Interviewer: The target is a structural protein from Sutterella, possibly a single domain of it: MTARGIRNNNPGNLRHGEAWLGLAPVQDDQNFCTFTEMHFGVRALLKTLRTYVEKRGCDTVRKIITRWAPENENDTDSYVLHVATACRRDPDEVLNFEADPLLYLDIAKAIARHECGVDAEAITDDAWEVGLKEAGL

The starting binder is an antibody Fv: VH: QVQLVESGGGVVQPGRSLRLSCAASGFPLSWYAMHWVRQAPGKGLEWVAVIRSDGGKQYSVDSVKGRFTISRDNSKNTLFLQMNSLRAEDTAVYYCAKSLGNEIPALAMAVWGQGTTVTVSS VL: QSVLTQPPSVSAAPGQKVTISCSGSSSNSGVLVVSWYQQLPGTAPKLLIYDDDERPSGIPDRFSGSKSGTSTTLGITGLQTGDEADYYCGTEVDSGRGIVFGGGTKLTVL

Computed backbone of the complex, before any changes:
Amino acid sequence: MTARGIRNNNPGNLRHGEAWLGLAPVQDDQNFCTFTEMHFGVRALLKTLRTYVEKRGCDTVRKIITRWAPENENDTDSYVLHVATACRRDPDEVLNFEADPLLYLDIAKAIARHECGVDAEAITDDAWEVGLKEAGL
Amino acid sequence: QVQLVESGGGVVQPGRSLRLSCAASGFPLSWYAMHWVRQAPGKGLEWVAVIRSDGGKQYSVDSVKGRFTISRDNSKNTLFLQMNSLRAEDTAVYYCAKSLGNEIPALAMAVWGQGTTVTVSS
Amino acid sequence: QSVLTQPPSVSAAPGQKVTISCSGSSSNSGVLVVSWYQQLPGTAPKLLIYDDDERPSGIPDRFSGSKSGTSTTLGITGLQTGDEADYYCGTEVDSGRGIVFGGGTKLTVL
């Protein structure tokens, strides 16, 4: 079965509640948003990361993922290590997003891989590029 | 029309329990984190608790931990606050509030109910 | 522990401008992000500003938010007698697991 985040065009598995651009007119998944196109789901993921960095003080992988996935400390610690390893960063290293905006993309791709597993490979380079541009990065 | 209506307040003795309800209409409760906020007579606002949209995680202020439990029944579009071991300092108007988004805890509480009054006195 | 400090009261005449400050220590990397609420006498609070300076739909633009360092400010221009209310700032604490409000500011319109 294809991963939920890929079926929903929602690679970050964002929950309902935000009036995101590109939400599908029918929302069949009870817990998670469905987008009409993958680049909208990528955009929403990147916009959320921007909010975490710019408005919530999340300047490390650990802070970002702890806010992203606060539900279970063991699962959160594993998630932190997955993203930090994928980005080749220490979990507690302070990141300079202004100097290197592509850190947003690196983290977003690691999140998508954690959420969707190998099915995240179905997300095209074009979807990532368009979503990045639409998120103002 | 988005609306929240609290009920279940009343006058009770210290040590007793009350269960507050918040009926939501005009939106699916399942989409939002929900809060309880209280205000003692003549005092400011105090955040009490939040529950995530799917009910999986909840957090509360330290002064009520172990005594108050926030819960939700999304199929009935209803939020609850179970208040046990009530104390005089729990006397307040209790508001339920809908988050602006599903982020937990939400920084912005976009829609508030009218409140229900809880009085704890001998 | 984060504590938000607001002046207990402010006043100004109709048509004037007033500002209400909110200051405190941050719980997350020195960043303080604030929402503002208006509470008219005998009513529930109403959201005015979120994320320091964002205005929800339906809030007139004479209400504004700004931030300077560790202090956030609610600005109200063109004061009306109907603006007489208590105003609260609020922010998250405990790495997003709690919320705290300031003590409130009573605005009197003379």

Where do they meet?

Designer: The site spans target loops around R15 to W20, G57 and P70 to E71, plus helices bearing the basic residues K55, R56, K63 and R67. Target residues have no prefix, while H: and L: mark the antibody's heavy and light chains, each numbered sequentially. All structures and binding effects here are computed estimates, with no experimental test.

Interviewer: What happens with H:N102D, H:A106R and L:S29T together?

Designer: Predicted binding is far weaker, so the starting design remains the running best. In it, H:N102 in CDR-H3 hydrogen-bonds to the backbone of R15 and H16, while H:A106 has no stable partner. L:S29 in CDR-L1 bonds to D59, K63 and the G57 backbone. The variant cannot be placed reliably, so its contacts are unknown and no single mutation can be blamed.

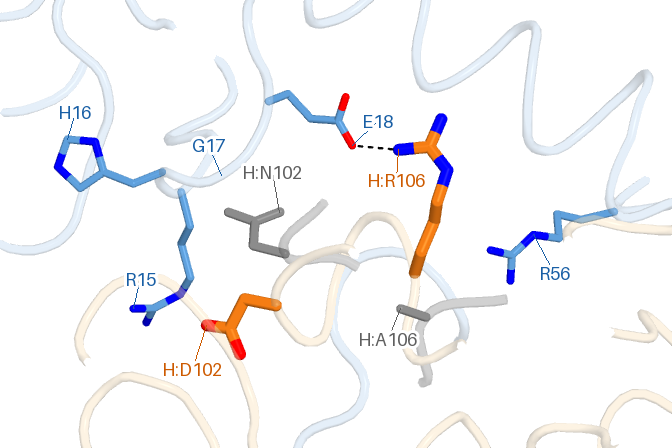
H:N102D and H:A106R near R15 to E18 and R56, with old side chains gray, new ones orange and target residues blue. Only one of the repeated predictions is pictured each time, with dashes for its possible hydrogen bonds; some don't hold up in repeat predictions, and the text doesn't count them.

Interviewer: And L:D51Y alone?

Designer: It is strongly disfavored by the calculation. L:D51 in CDR-L2 forms a salt bridge with R56, and with tyrosine no dependable pose emerges. Losing the negative charge beside this basic patch is a plausible cause, though the ring's bulk may also matter.

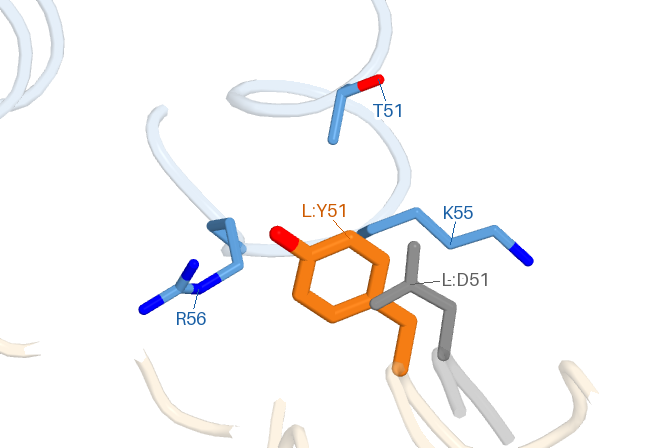
L:D51Y beside target T51, K55 and R56.

Interviewer: What about L:G96M?

Designer: It is predicted to be harmless but brings no gain, so it is not kept. Glycine in CDR-L3 only grazes R67, whereas methionine lies against it. Meanwhile, L:V33 shifts from K55 to R56. An added contact need not improve the prediction.

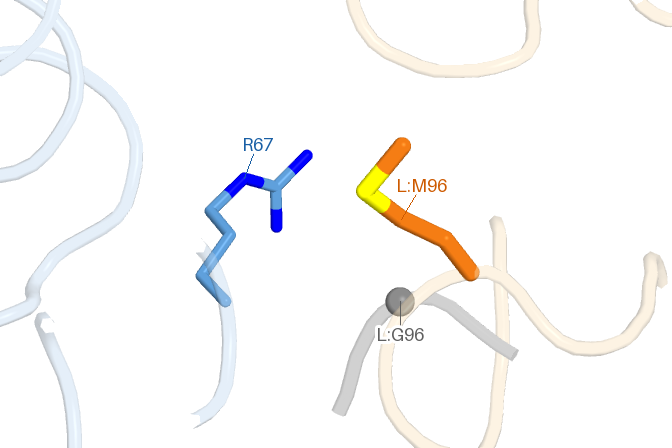
L:G96M next to target R67.

Interviewer: How do H:Y32T, H:K57Y and L:E92D fare?

Designer: That variant is predicted to bind far worse. Originally H:Y32 in CDR-H1 rests on G17, H:K57 in CDR-H2 lies against E71, and L:E92 in CDR-L3 forms a salt bridge with R67. Threonine and aspartate may be too short to reach those partners, but the new pose is too uncertain to tell.

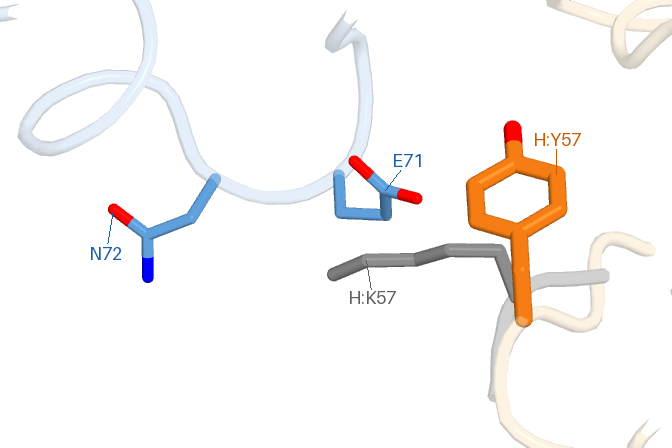
H:K57Y with target E71 and N72.

Interviewer: What of H:L107P, L:S29G and L:I99Y?

Designer: The combination is predicted to be harmful. H:L107 only brushes R56, and L:I99 has no consistent contact. Glycine removes the hydrogen-bonding hydroxyl of L:S29, which may contribute, although there is no trustworthy pose to confirm it.

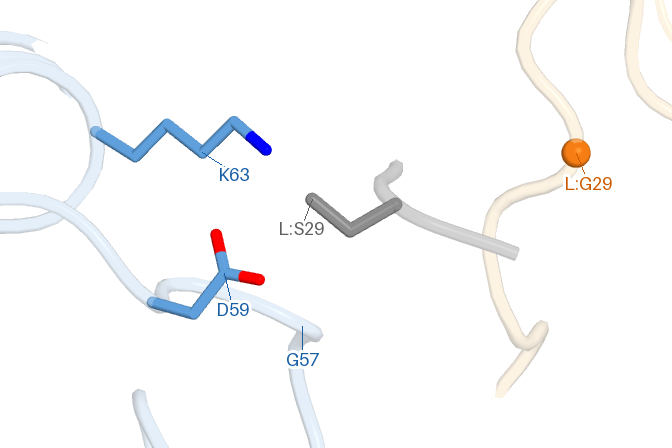
L:S29G near G57, D59 and K63, with the variant overlaid on the earlier design's pose.

Interviewer: And H:D54G, L:S29N and L:G96I?

Designer: Predicted binding is stronger, and this becomes the running best. L:N29 hydrogen-bonds to the R56 backbone and sits against G57 and K63, replacing serine's bonds. L:I96 meets P70, a suitably nonpolar partner. H:P105 gains a backbone bond to R56, and L:V31 also contacts that residue. These gains apparently outweigh the lost salt bridges from H:D54 to R15 and H:E103 to R56, but the credit cannot be divided.

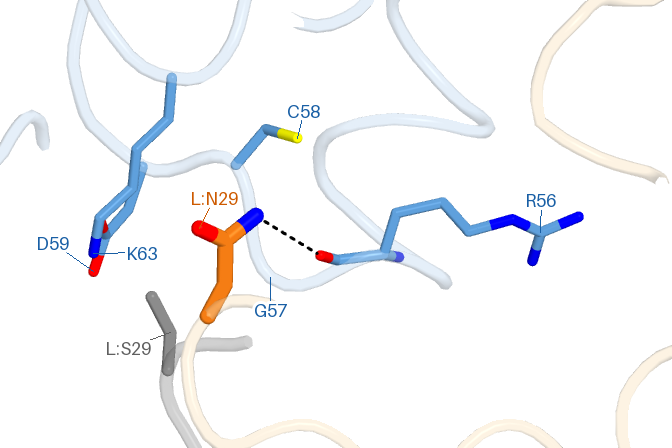
L:S29N among target R56 to D59 and K63.

Interviewer: What does L:S95G do on that background?

Designer: Predicted binding is essentially unchanged, and serine stays. It only skims T66 and R67 from CDR-L3, so glycine probably has little to lose. Elsewhere, H:I104 reaches W20 and takes over the backbone bond to R56 from H:P105.

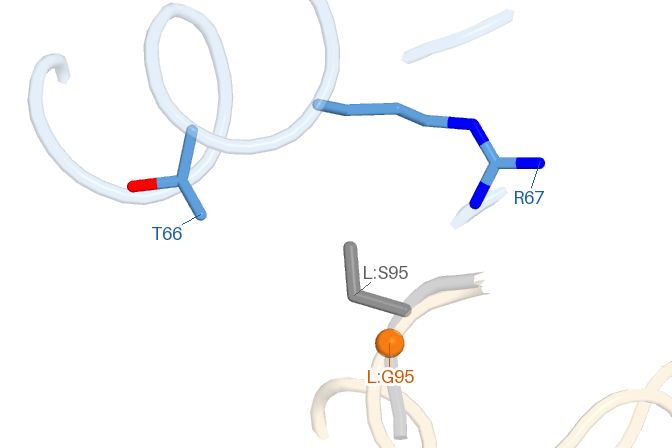
L:S95G beside target T66 and R67.

Interviewer: How about H:Y32T, H:S53K and L:N29D?

Designer: The calculation strongly disfavors them. H:Y32 loses the ring that rests on G17, lysine brings positive charge near R15 and E71 where serine hardly reached, and aspartate lacks the amide that lets L:N29 donate a hydrogen bond to the R56 backbone. Any could matter, since no reliable pose results. H:Y32T has now appeared in two large losses, neither isolating it.

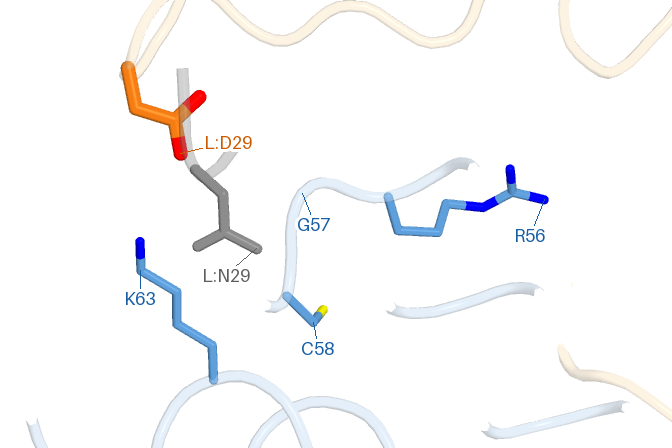
L:N29D near R56 to C58 and K63, with the variant superimposed on the earlier design's pose.

Interviewer: And H:G55L, L:D51I and L:R97Q?

Designer: This variant is predicted to bind worse. L:I51 leans on K55 but gives up the salt bridge to R56, and L:Q97 loses arginine's bridge to E73. H:L55 stays marginal near R15 and E71, and L:I96 leaves P70. A new bridge from L:E92 to R56 seems insufficient compensation. Both replacements of L:D51 are consistent with its charge mattering.

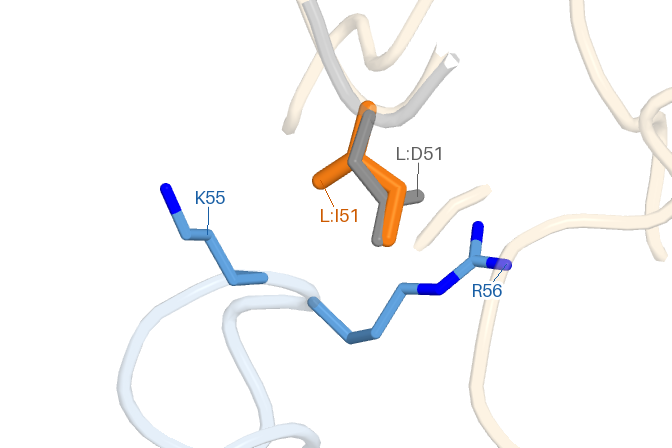
L:D51I with target K55 and R56.

Interviewer: What about H:E103P alone?

Designer: It is predicted to be harmful. In the running best, this CDR-H3 glutamate has no stable contact, while proline reaches T48. However, L:N29 and L:V31 lose their contacts with R56, even as L:E54 gains a salt bridge to K55. Proline may reshape the loop and disturb how the light chain sits.

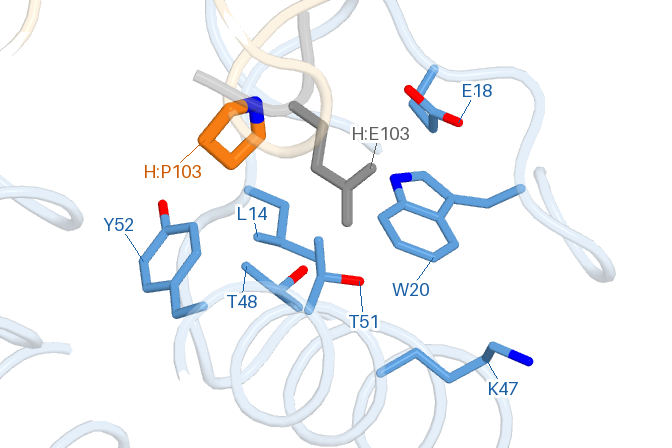
H:E103P amid target residues including E18, W20, T48 and Y52.

Interviewer: And H:P105L?

Designer: That mutation is predicted to be helpful and is carried forward. Leucine keeps this CDR-H3 position's backbone bonds to R56 and R67 and nestles against E18, W20, T48 and T51. Its larger hydrophobic side chain probably fills space that proline left open, outweighing the loss of L:I96's contact with P70.

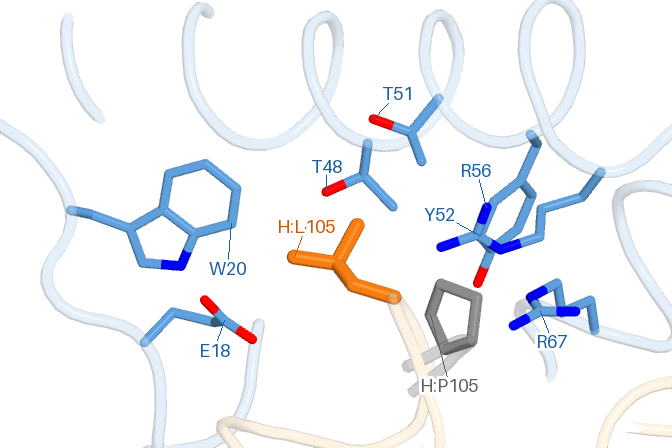
H:P105L with target residues including E18, W20, T48 and T51.

Interviewer: What comes of H:N102P, H:A106K and L:I96M?

Designer: They are favored by the calculation, giving a new running best. H:P102 trades hydrogen bonds with H16 and E18 for a close fit against G17 and E18. H:K106 forms a salt bridge with E18, where alanine merely grazed R56 and R67. L:M96 spans R67 and P70. H:Y32 also gains a bond to the G17 backbone, while H:L105 loses its bond to R67. Charge pairing and packing may both help, but neither is isolated.

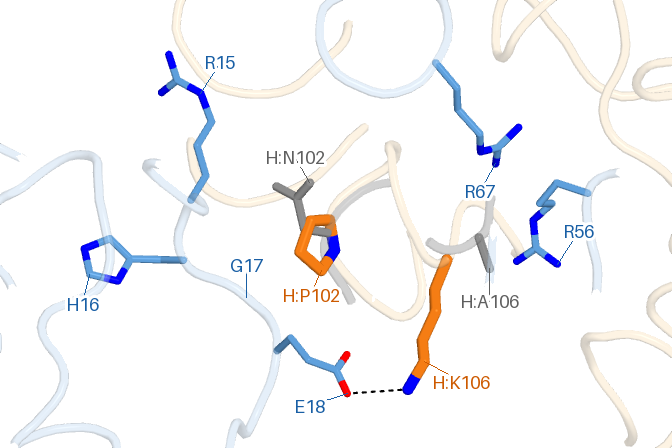
H:N102P and H:A106K near target R15 to E18, R56 and R67.

Interviewer: How do H:I104T and H:L107P compare?

Designer: The pair is predicted to bind better, and both are kept. H:T104 retains isoleucine's contact with P70 and backbone bond to R67, but now bonds to Y52 through its hydroxyl instead of its backbone. H:E103 gains a backbone bond to R67. H:P107 only edges toward R56 and R67, so any contribution may come through loop shape. Its presence in an earlier losing variant did not rule it out.

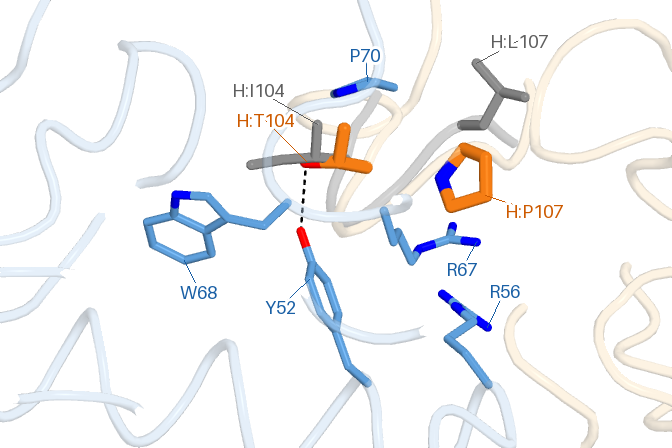
H:I104T and H:L107P with target Y52, R56, R67, W68 and P70.

Interviewer: What about H:K106R with L:R97K?

Designer: The calculation is indifferent, so the running best stands. H:R106 preserves the E18 salt bridge but puts positive charge close to R56. L:K97 loses the bridge to E73, suggesting that pairing is dispensable here.

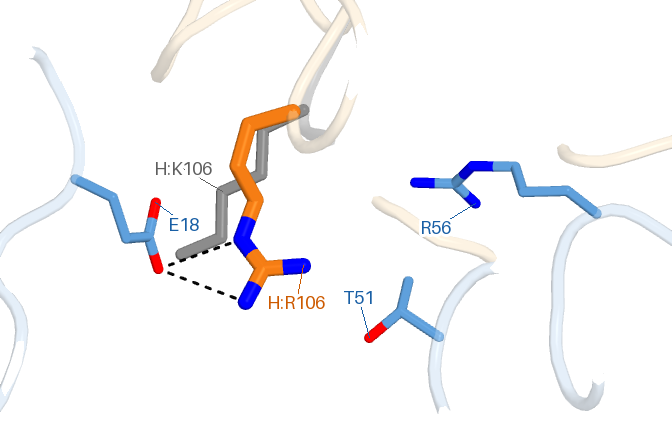
H:K106R from the paired variant, beside target E18, T51 and R56.

Interviewer: And H:K106R by itself?

Designer: Predicted binding is again about the same, and lysine stays. Arginine pairs with E18 and approaches R56 as before, while H:K57 slips off E71. In both variants H:T104 bonds to Y52 through its backbone instead, so the hydroxyl bond does not look essential.

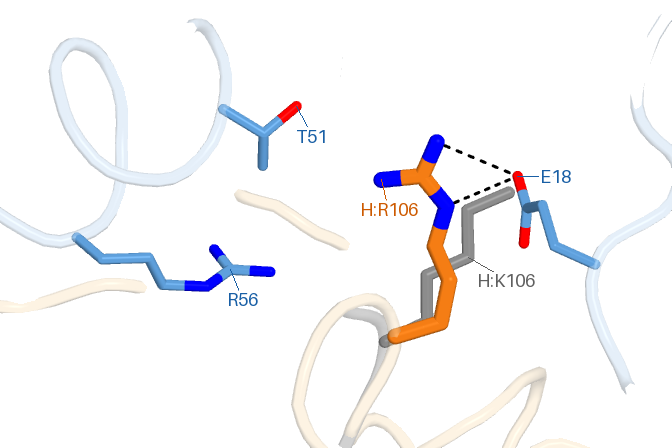
H:K106R alone, beside target E18, T51 and R56.

Interviewer: Which design comes out best overall?

Designer: The one carrying H:D54G, H:N102P, H:I104T, H:P105L, H:A106K, H:L107P, L:S29N and L:G96M. It is predicted to bind far better than the start, with a confidently modeled interface: VH: QVQLVESGGGVVQPGRSLRLSCAASGFPLSWYAMHWVRQAPGKGLEWVAVIRSGGGKQYSVDSVKGRFTISRDNSKNTLFLQMNSLRAEDTAVYYCAKSLGPETLKPAMAVWGQGTTVTVSS VL: QSVLTQPPSVSAAPGQKVTISCSGSSSNNGVLVVSWYQQLPGTAPKLLIYDDDERPSGIPDRFSGSKSGTSTTLGITGLQTGDEADYYCGTEVDSMRGIVFGGGTKLTVL

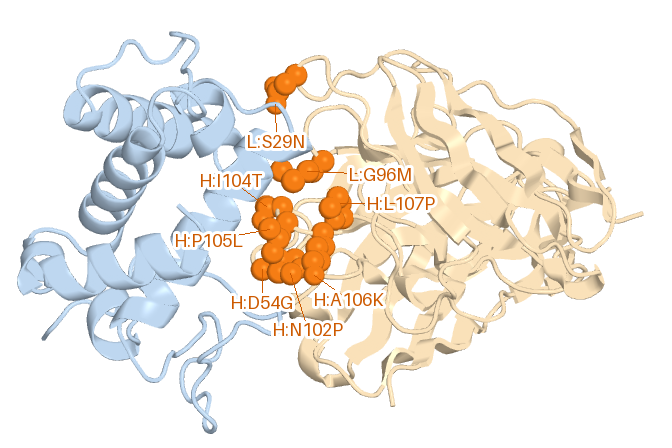
The whole final complex, with the target pale blue, the binder pale orange and side chains that differ from the start as orange spheres.

Interviewer: What does this target want from a binder?

Designer: The predictions favor a closely fitted CDR-H3. The clearest evidence supports hydrophobic H:L105 against W20, T48 and T51. Grouped mutations also support compact H:P102 at G17, H:T104 between Y52 and P70, and a positive side chain facing E18, either H:K106 or H:R106.

Around that loop, the favored design keeps aromatic H:W31 and H:Y32 on H16 and G17, basic H:R52 at E71, and the neutral amide of L:N29 at the R56 backbone. Acidic L:D51, L:D53 and L:E92 meet R56, K55 and R67, respectively.

The predictions argue against a bulky, uncharged replacement for L:D51, against H:E103P and, less certainly, against shrinking H:Y32. Extra packing alone, as with L:G96M on the starting design, does not guarantee stronger predicted binding.